# What makes a minibinder better against glutamine–fructose-6-phosphate aminotransferase?

The target is glutamine–fructose-6-phosphate aminotransferase [isomerizing], an enzyme that uses glutamine to turn fructose-6-phosphate into glucosamine-6-phosphate. The chain used here may be only one domain of it. The binder is a 92-residue minibinder. All structures and outcomes below are computed, with effects on binding read from how a structure prediction model scores the interface; none is measured.

Target sequence: MCGIVGLHLRNPDLHPQLGELVTGMLCEMGDRGSDSAGVAVYGDPTWSPPGHGCVSLLEVDASPDEVAETLGVSVTQLDETYLLTAQTSSEDILAAAKSAYPDALVAGFGADLAVLKGVGHPRVLTERWGLAKAQGWQGVGHTRMATESAVTPAGCHPYAVGPEQCMVHNGSFANHATIRRELRAAGVSFDSDNDTEVGARFIADQLANGRDVEGALKDLCAVFDGFYTLLVSNRDSFAVVRDAIACKPAVIAETDDWVAMGSEYRALAGLPGVETAKIWEPEPEVVYAWRR

Starting binder: SRVVERIRRYLERVARRQGRDDRWRQREEGDVFTFEGVVEDYDFDDDIETEVVVDEEEGVANIFTIEIYDDEDDPEDDKYLRITIEEAPLPR

Folding the sequences together gives this model.
Amino acid sequence: MCGIVGLHLRNPDLHPQLGELVTGMLCEMGDRGSDSAGVAVYGDPTWSPPGHGCVSLLEVDASPDEVAETLGVSVTQLDETYLLTAQTSSEDILAAAKSAYPDALVAGFGADLAVLKGVGHPRVLTERWGLAKAQGWQGVGHTRMATESAVTPAGCHPYAVGPEQCMVHNGSFANHATIRRELRAAGVSFDSDNDTEVGARFIADQLANGRDVEGALKDLCAVFDGFYTLLVSNRDSFAVVRDAIACKPAVIAETDDWVAMGSEYRALAGLPGVETAKIWEPEPEVVYAWRR
Amino acid sequence: SRVVERIRRYLERVARRQGRDDRWRQREEGDVFTFEGVVEDYDFDDDIETEVVVDEEEGVANIFTIEIYDDEDDPEDDKYLRITIEEAPLPR
């Protein structure tokens, strides 16, 4: 079992509380996933400073000081994640990092995006990251319980393969092998055998070709088979969709101040003003999208 | 039921895409519905998944069991997909 959490803040007065709120949501999903967790935070002024690109790396075989000197970047280490920042584009930082550290795992990149992943219980990881102190306008998180596969950072969500983009996924994309081959034929490269990466790269390809998030998710539903609940974000957008069968749980809550999504209501129950929220379960194959 | 009809339509779409629209069987035994058919190029992390979906408005729980398995008689790259749905009333 796995857990999805997502929070999109409309009221800027809540931005200082983003990390605290997402921490509570993610920890409530610990029972659905106790083996690993990941989180994406948009707009923290320390993790992804304004006017800087940010690249999130794991499995870097060098100290933070060595990386900073080699690449000419600032490095913030949060548990096992390195956040690389500099006054240039995240794409420039990413290219340099891949050249210098080809074995490192890229967790995400963007001007306003930091992505953290780890092996362990969400309560332990969120404490090690200091997540509760993070600020920003949007957070997306995932907890995972491995059943047959080894628990590794590469298997953690969110998958963030395009600029400012994240996808979290519960379920399975049944025809991922077919879609992977088609994407490869179109020039798309892959870093893993994970079916979630196929969905993330499909979305990234759609966005790179001018589709918005809502349109990309509609196209995904037409092409992918399987049983899934998705939450996709970029810098401005926050969107949810389920497959035609909709057997993976999802609940949405919306107030004037925020929109939240979780695998179970308990992830949402602690949010400010939730007692006044409009609460519903997403309909099969209907894309629900919100933007700043 | 609504869920059963959604699954039928979904599986018909999959079958048309694969050129195999005569490959799905449906069985109904009381409140349990089973769909079984051959699929091409499907791959799942787990061979068996079970989910319980509560519908508070309808006062029911839908218990899904999703299984994928090989035919041991070796037509090699085809797999069988079985979806079982049981609709049970909520205890309220």

The target's site mixes three kinds of surface. Phe227, Ile245, Cys247 and Ala174 offer greasy patches. Arg181 and Lys248 carry positive charge, while Asp225 and Glu285 carry negative charge. Exposed backbone, as at Ala174, Thr178, Ala222 and Ile245, offers hydrogen-bonding groups.

The binder meets this site with helix 1 (contacts from Arg6 to Arg17), an acidic loop (residues 41 to 46) and strands 3, 4 and 5. The reference is the best design so far, at first the starting design. Each mutant is compared with it and replaces it only by ranking better. Try to predict each answer before reading on.

## The acidic loop and its neighbours

Q: One mutant carries Arg6→Val at the start of helix 1 and Asp41→Leu in the loop. How does it fare?

A: It ranks far worse, so the reference stays. In the reference, binder Arg6 hydrogen-bonds to the backbone of target Ala244 and Ile245 and lies against Pro284. Binder Asp41 hydrogen-bonds to target Thr178 and forms a salt bridge with Arg181. The mutant has no reliable predicted placement, so its new contacts cannot be read. A likely reason is that two greasy side chains cannot replace these polar and charged partners.

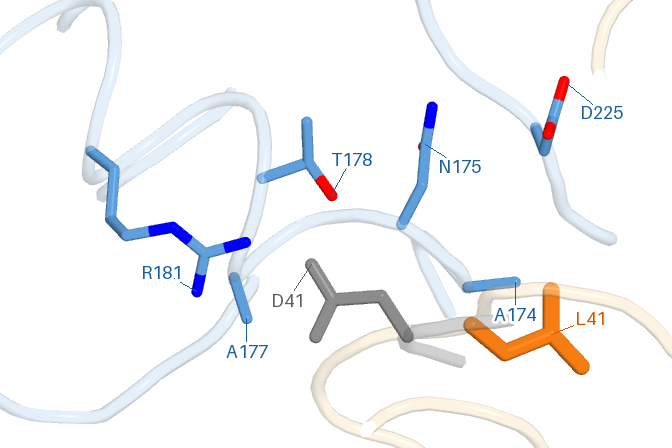
Close-up of Asp41→Leu, the mutant laid onto the earlier design's pose, with the old side chain gray, the new one orange, and target residues Ala174, Asn175, Ala177, Thr178, Arg181 and Asp225 blue. Throughout, dashed lines are the polar contacts of just the one model drawn; the description keeps to bonds found in a majority of the models.

Q: What follows from Arg17→Gln on helix 1, Asp43→Glu in the loop and Glu49→Lys on strand 3?

A: This mutant ranks worse and is not kept. Binder Arg17 gives up its salt bridge with target Asp225 and its hydrogen bond to the backbone of Ala222; Gln17 only grazes Asp225. Glu43 keeps the backbone pairing with target Ala174 and the packing on His176, but not the side-chain hydrogen bond to His176. Lys49 loses Glu49's links to Ser172 and Lys248 and rests on Phe227. Lost charge pairing probably contributes, though the three edits cannot be separated.

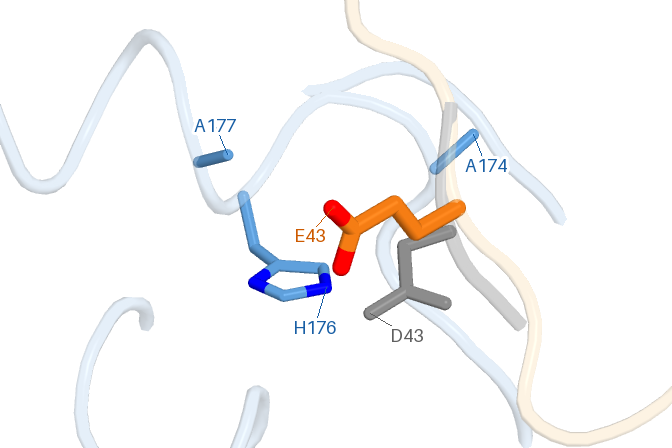
Close-up of Asp43→Glu with target residues Ala174, His176 and Ala177.

Q: Asp41→Trp and Tyr42→Phe change the loop, and Glu49→Leu changes strand 3. Does the mutant gain?

A: No, it ranks worse, and the reference stands. Trp41 lies against target Asn175 but has none of Asp41's links to Thr178 and Arg181. Phe42 still packs on Ala174 and picks up Phe227, yet loses the hydrogen bond to Asp225 that Tyr42 makes. Leu49 finds no lasting partner, where Glu49 pairs with Lys248. The likely cost is polar and charged contacts exchanged for greasy ones, with no single edit to blame.

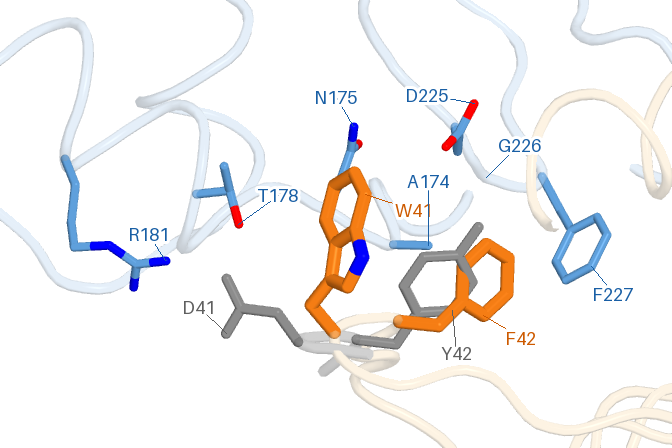
Close-up of Asp41→Trp and Tyr42→Phe with target residues Ala174, Asn175, Thr178, Arg181, Asp225, Gly226 and Phe227.

Q: Ile7→Ser on helix 1 and Phe44→Gly in the loop both shrink a greasy side chain. What is the effect?

A: The mutant ranks about the same, so the reference is unchanged. Ser7 makes only slight contact with target Ile245, and Gly44 sits lightly by Thr147 instead of packing on Ser172, Ala174 and Phe227. The binder also shifts: Asp41 loses its salt bridge with Arg181, while binder Val14, Gln18 and Trp24 gain contacts with target Asp225 or Ala174. These gains may offset the losses, but the contacts cannot settle it.

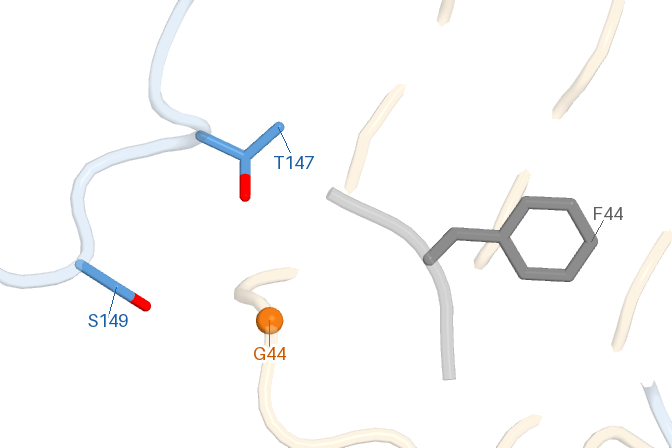
Close-up of Phe44→Gly, the old binder laid onto the new pose, with target residues Thr147 and Ser149.

Q: How does a mutant with Asp43→Ser in the loop and Val53→Met on strand 3 compare?

A: It ranks better and becomes the new reference, carrying both edits forward. Ser43 keeps the backbone pairing with target Ala174 and the hydrogen bond to His176, losing only the packing on His176. Met53 still packs on Cys247, as Val53 does. The contacts hardly change, so they do not explain the gain, and neither edit can claim it alone.

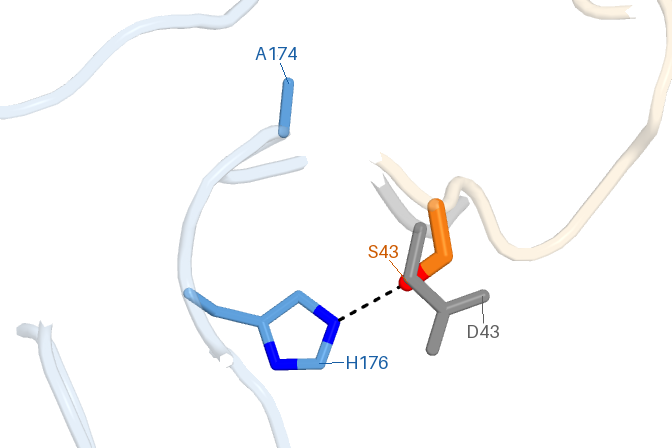
Close-up of Asp43→Ser with target residues Ala174 and His176.

## Strand 3 and the ground around Lys248

Q: Glu49→Asp and Glu51→Asp each shorten an acid on strand 3 while keeping its charge. Is that harmless?

A: The mutant ranks worse, and the reference remains. Both aspartates keep a salt bridge with target Lys248, and Asp49 also reaches Phe227. What disappears is the packing of Glu51 on Cys247. The shorter side chain at 51 may cover less of the target, though the paired edits leave this uncertain.

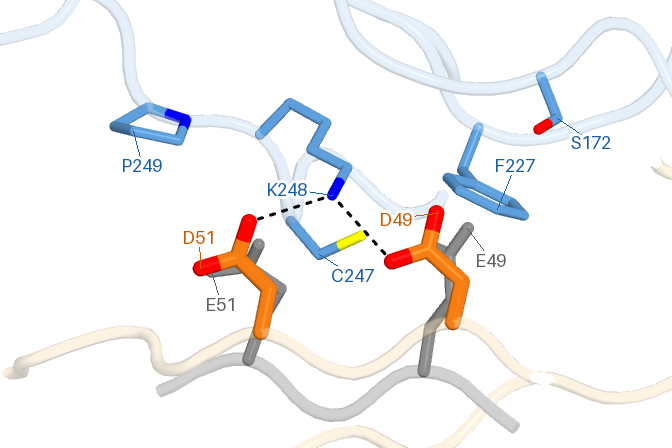
Close-up of Glu51→Asp and Glu49→Asp with target residues Ser172, Phe227, Cys247, Lys248 and Pro249.

Q: What happens with Arg13→Thr on helix 1, Phe44→His in the loop and Glu51→Lys on strand 3?

A: The result ranks far worse and is dropped. In the reference, Arg13 pairs with target Glu285, Phe44 packs on Ser172, Ala174 and Phe227, and Glu51 pairs with Lys248 while covering Cys247. No dependable placement is predicted for the mutant. One plausible cause is that Lys51 sets positive charge against target Lys248, but the other edits may matter as much.

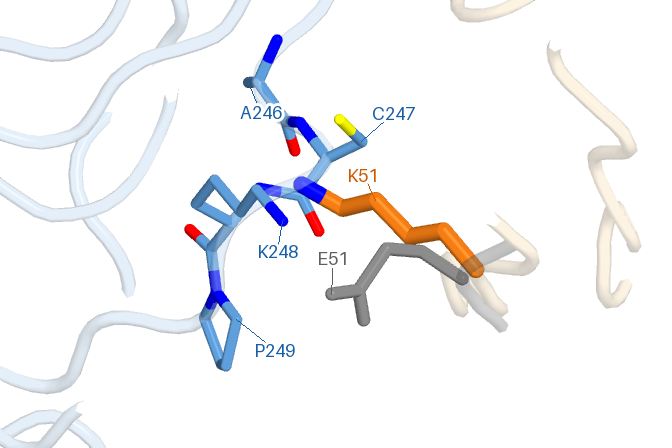
Close-up of Glu51→Lys, the mutant laid onto the earlier design's pose, with target residues Ala246, Cys247, Lys248 and Pro249.

Q: Phe44→His now comes with Glu49→Asp. Where does this mutant land?

A: It ranks worse, leaving the reference in place. Asp49 keeps the salt bridge with target Lys248, but His44 merely brushes Ser172 and loses Ala174 and Phe227. The pose moves too: binder Asp41 loses Arg181, while Asp45 gains a salt bridge with target Arg144. A more polar ring is probably a poorer match for the greasy pocket beside Phe227.

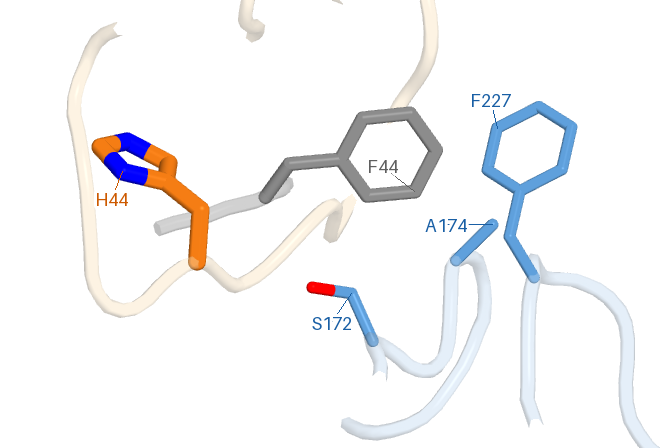
Close-up of Phe44→His with target residues Ser172, Ala174 and Phe227.

## The face of helix 1

Q: Tyr10→Ala on helix 1 is joined by Phe44→Leu in the loop. What is the outcome?

A: This one ranks worse, and neither edit is carried forward. Tyr10 packs on target Ala244 and Ile245 and hydrogen-bonds to the backbone of Gly226; Ala10 keeps only a faint touch on Ala244. Leu44 holds on to Ala174 and Phe227 but leaves Ser172. The small alanine probably leaves surface uncovered, although the loop edit could also contribute.

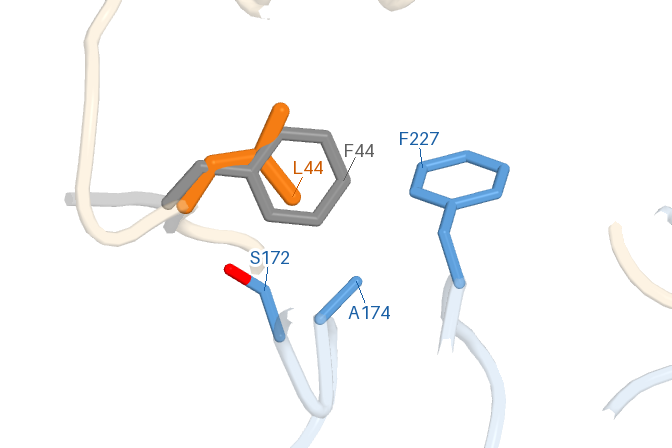
Close-up of Phe44→Leu with target residues Ser172, Ala174 and Phe227.

Q: How does the combination of Ile7→Phe and Arg17→Glu on helix 1 with Met53→Ile on strand 3 do?

A: It ranks worse, so the reference holds. Phe7 still packs on target Ile245, and Ile53 keeps Cys247 and adds Ile245. The clear loss is at 17, where a salt bridge with target Asp225 gives way to two like charges close together. Repulsion there is the likeliest reason, but the test does not isolate it.

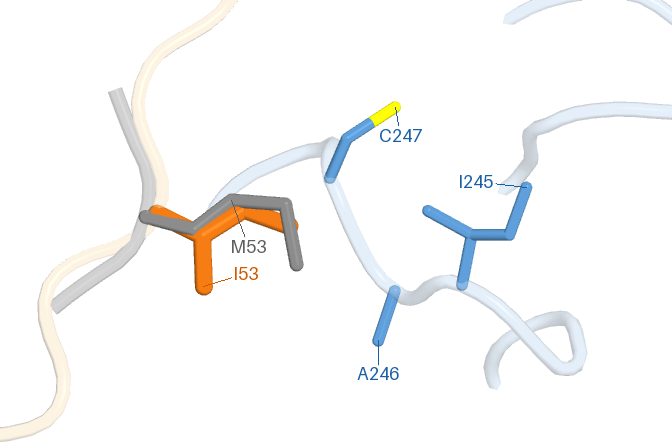
Close-up of Met53→Ile with target residues Ile245, Ala246 and Cys247.

Q: Val14→Lys and Arg17→Tyr alter helix 1, and Ile83→Leu alters strand 5. What is the verdict?

A: The mutant ranks far worse and is set aside. Val14 and Ile83 make only slight contact in the reference, with target Asp225 and Ile245 respectively, whereas Arg17 forms a salt bridge with Asp225. The mutant has no trustworthy predicted pose to inspect. Tyr17 has no positive charge to offer Asp225, which may be part of the cost.

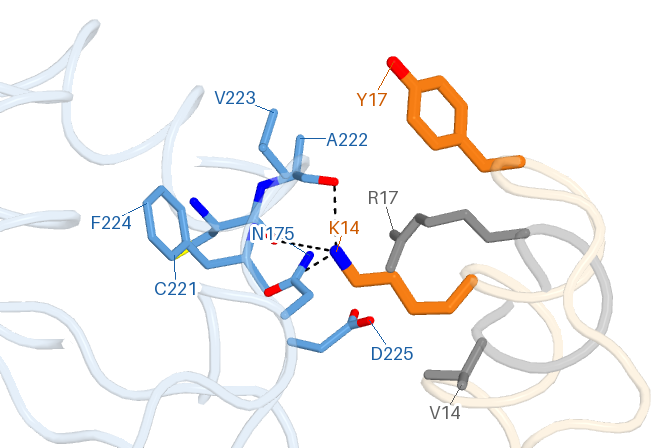
Close-up of Val14→Lys and Arg17→Tyr with target residues Asn175, Cys221, Ala222, Val223, Phe224 and Asp225.

Q: Ile7→Val trims helix 1, and Glu49→Phe puts an aromatic ring on strand 3. Does the trade pay?

A: The mutant ranks better and becomes the reference, so Val7 and Phe49 are kept. Val7 still packs on target Ile245. Phe49 gives up the salt bridge with Lys248 and packs on Phe227, which binder Tyr10 and Phe64 now also reach. A greasy ring plausibly suits Phe227 better than an acid does, and binder Glu51 remains to pair with Lys248. The share due to each edit is unknown.

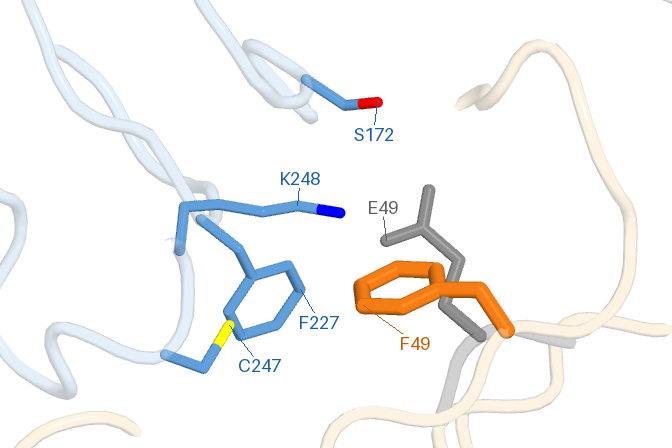
Close-up of Glu49→Phe with target residues Ser172, Phe227, Cys247 and Lys248.

Q: What do Arg6→Glu on helix 1 and Asp41→Phe in the loop do together?

A: They rank far worse, and the reference is untouched. Glu6 still packs on target Ile245 but lacks Arg6's hydrogen bond to its backbone and the contact with Pro284. Phe41 rests on Ala177, with nothing to replace the links to Thr178 and Arg181. The pose shifts, and binder Arg13 loses its salt bridge with Glu285. Lost charge pairing is a reasonable explanation, shared between the edits.

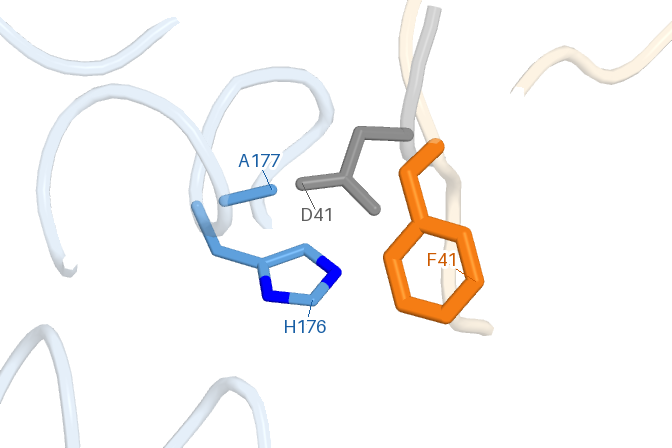
Close-up of Asp41→Phe, the old binder laid onto the new pose, with target residues His176 and Ala177.

Q: Next come Tyr10→Phe on helix 1, Phe44→Leu in the loop and Ile68→Leu on strand 4. How do they rank?

A: Together they rank better; all three stay, and the mutant is the new reference. Phe10 loses the hydrogen bond to the backbone of target Gly226 but keeps its packing on Asp225, Phe227 and Ile245. Leu44 keeps Ala174 and Phe227 without Ser172. Residue 68 has no steady target contact before or after. Greasy packing seems to matter more at 10 than the lost hydroxyl, but the gain belongs to the set.

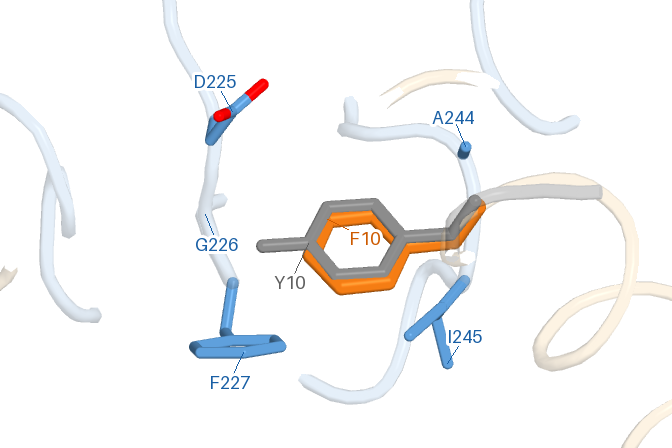
Close-up of Tyr10→Phe with target residues Asp225, Gly226, Phe227, Ala244 and Ile245.

## Strand 4 and the loop

Q: Glu29→Val and Asp31→Asn lie away from the target, while Phe64→Leu sits on strand 4 facing it. What changes?

A: The mutant ranks about the same, so the reference stays. Residues 29 and 31 have no steady target contact in either design. Leu64 keeps target Cys247 but loses Phe227 and Ile245. The contacts do not explain why this loss carries no visible penalty.

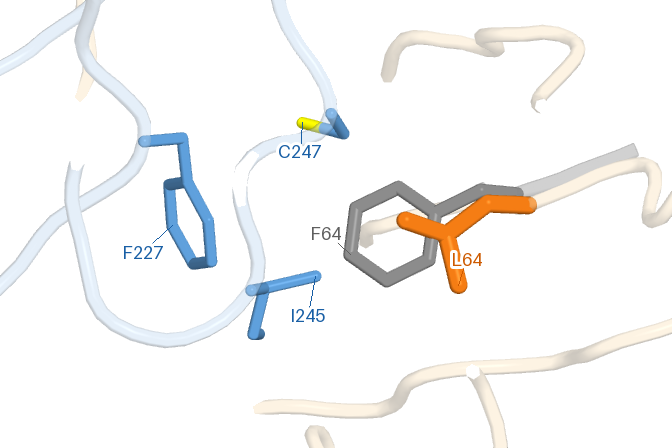
Close-up of Phe64→Leu with target residues Phe227, Ile245 and Cys247.

Q: Tyr42→Leu and Ser43→Phe alter the loop, and Phe49→Trp enlarges the ring on strand 3. What is the result?

A: It ranks far worse, and the reference stands. There, Tyr42 packs on target Ala174, Asn175 and Asp225 and hydrogen-bonds to Asp225; Ser43 pairs with Ala174 through its backbone; and Phe49 packs on Phe227, Cys247 and Lys248. The mutant yields no reliable predicted pose. Leu42 cannot make Tyr42's hydrogen bond, and that may be one cause among three edits.

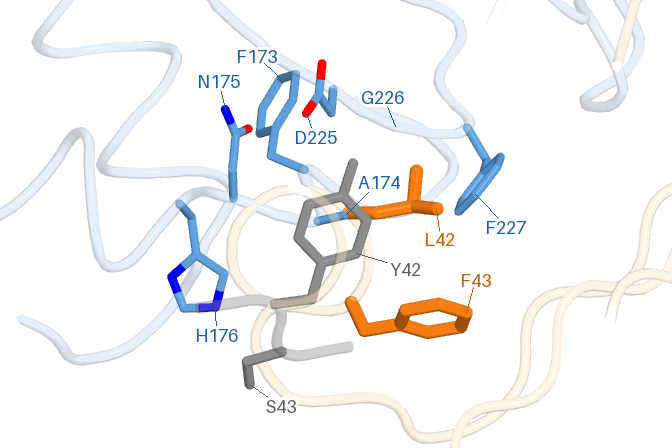
Close-up of Tyr42→Leu and Ser43→Phe, the mutant laid onto the earlier design's pose, with target residues Phe173, Ala174, Asn175, His176, Asp225, Gly226 and Phe227.

## What this target wants from a binder

The last reference is the overall best, and it ranks far better than the starting design. It carries Ile7→Val, Tyr10→Phe, Asp43→Ser, Phe44→Leu, Glu49→Phe, Val53→Met and Ile68→Leu.

Final binder: SRVVERVRRFLERVARRQGRDDRWRQREEGDVFTFEGVVEDYSLDDDIFTEVMVDEEEGVANIFTIELYDDEDDPEDDKYLRITIEEAPLPR

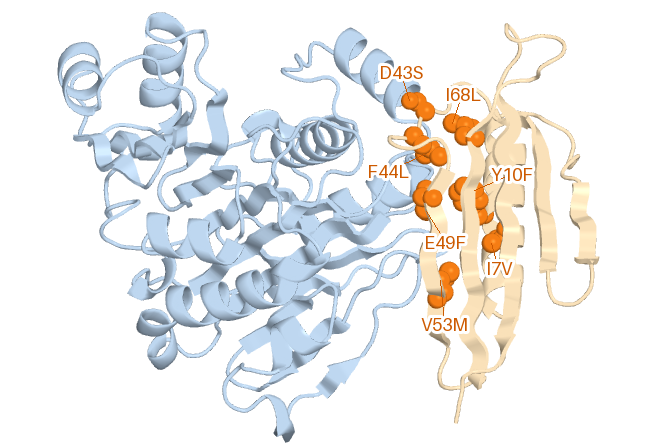
The whole final complex, with the target pale blue, the binder pale orange, and the side chains that differ from the start shown as orange spheres.

The predictions favor charges that match the target's. On the binder, Arg13 faces target Glu285, Arg17 faces Asp225, Asp41 faces Arg181 and Glu51 faces Lys248. Every mutant that changes one of these ranks worse or far worse, though always alongside other edits. Arg6 also looks worth keeping for its hydrogen bond to target backbone, but both of its replacements coincide with changes at 41.

Between the charges, the predictions favor greasy side chains: Val or Ile at 7, Phe at 10, Leu at 44, Phe at 49 and Met at 53. Position 49 is selective, since Lys, Leu, Asp and Trp all appear in lower-ranking mutants. Position 64 seems to accept Phe or Leu. In the loop, Tyr42 is best left alone, and a small polar Ser suits 43.

What to avoid, on these predictions, is an acid at 17 near target Asp225, a lysine at 51 near target Lys248, a greasy residue at 41, and histidine at 44. Because the edits came in groups, these are leanings to test one at a time, and whether any of these designs really binds is unknown.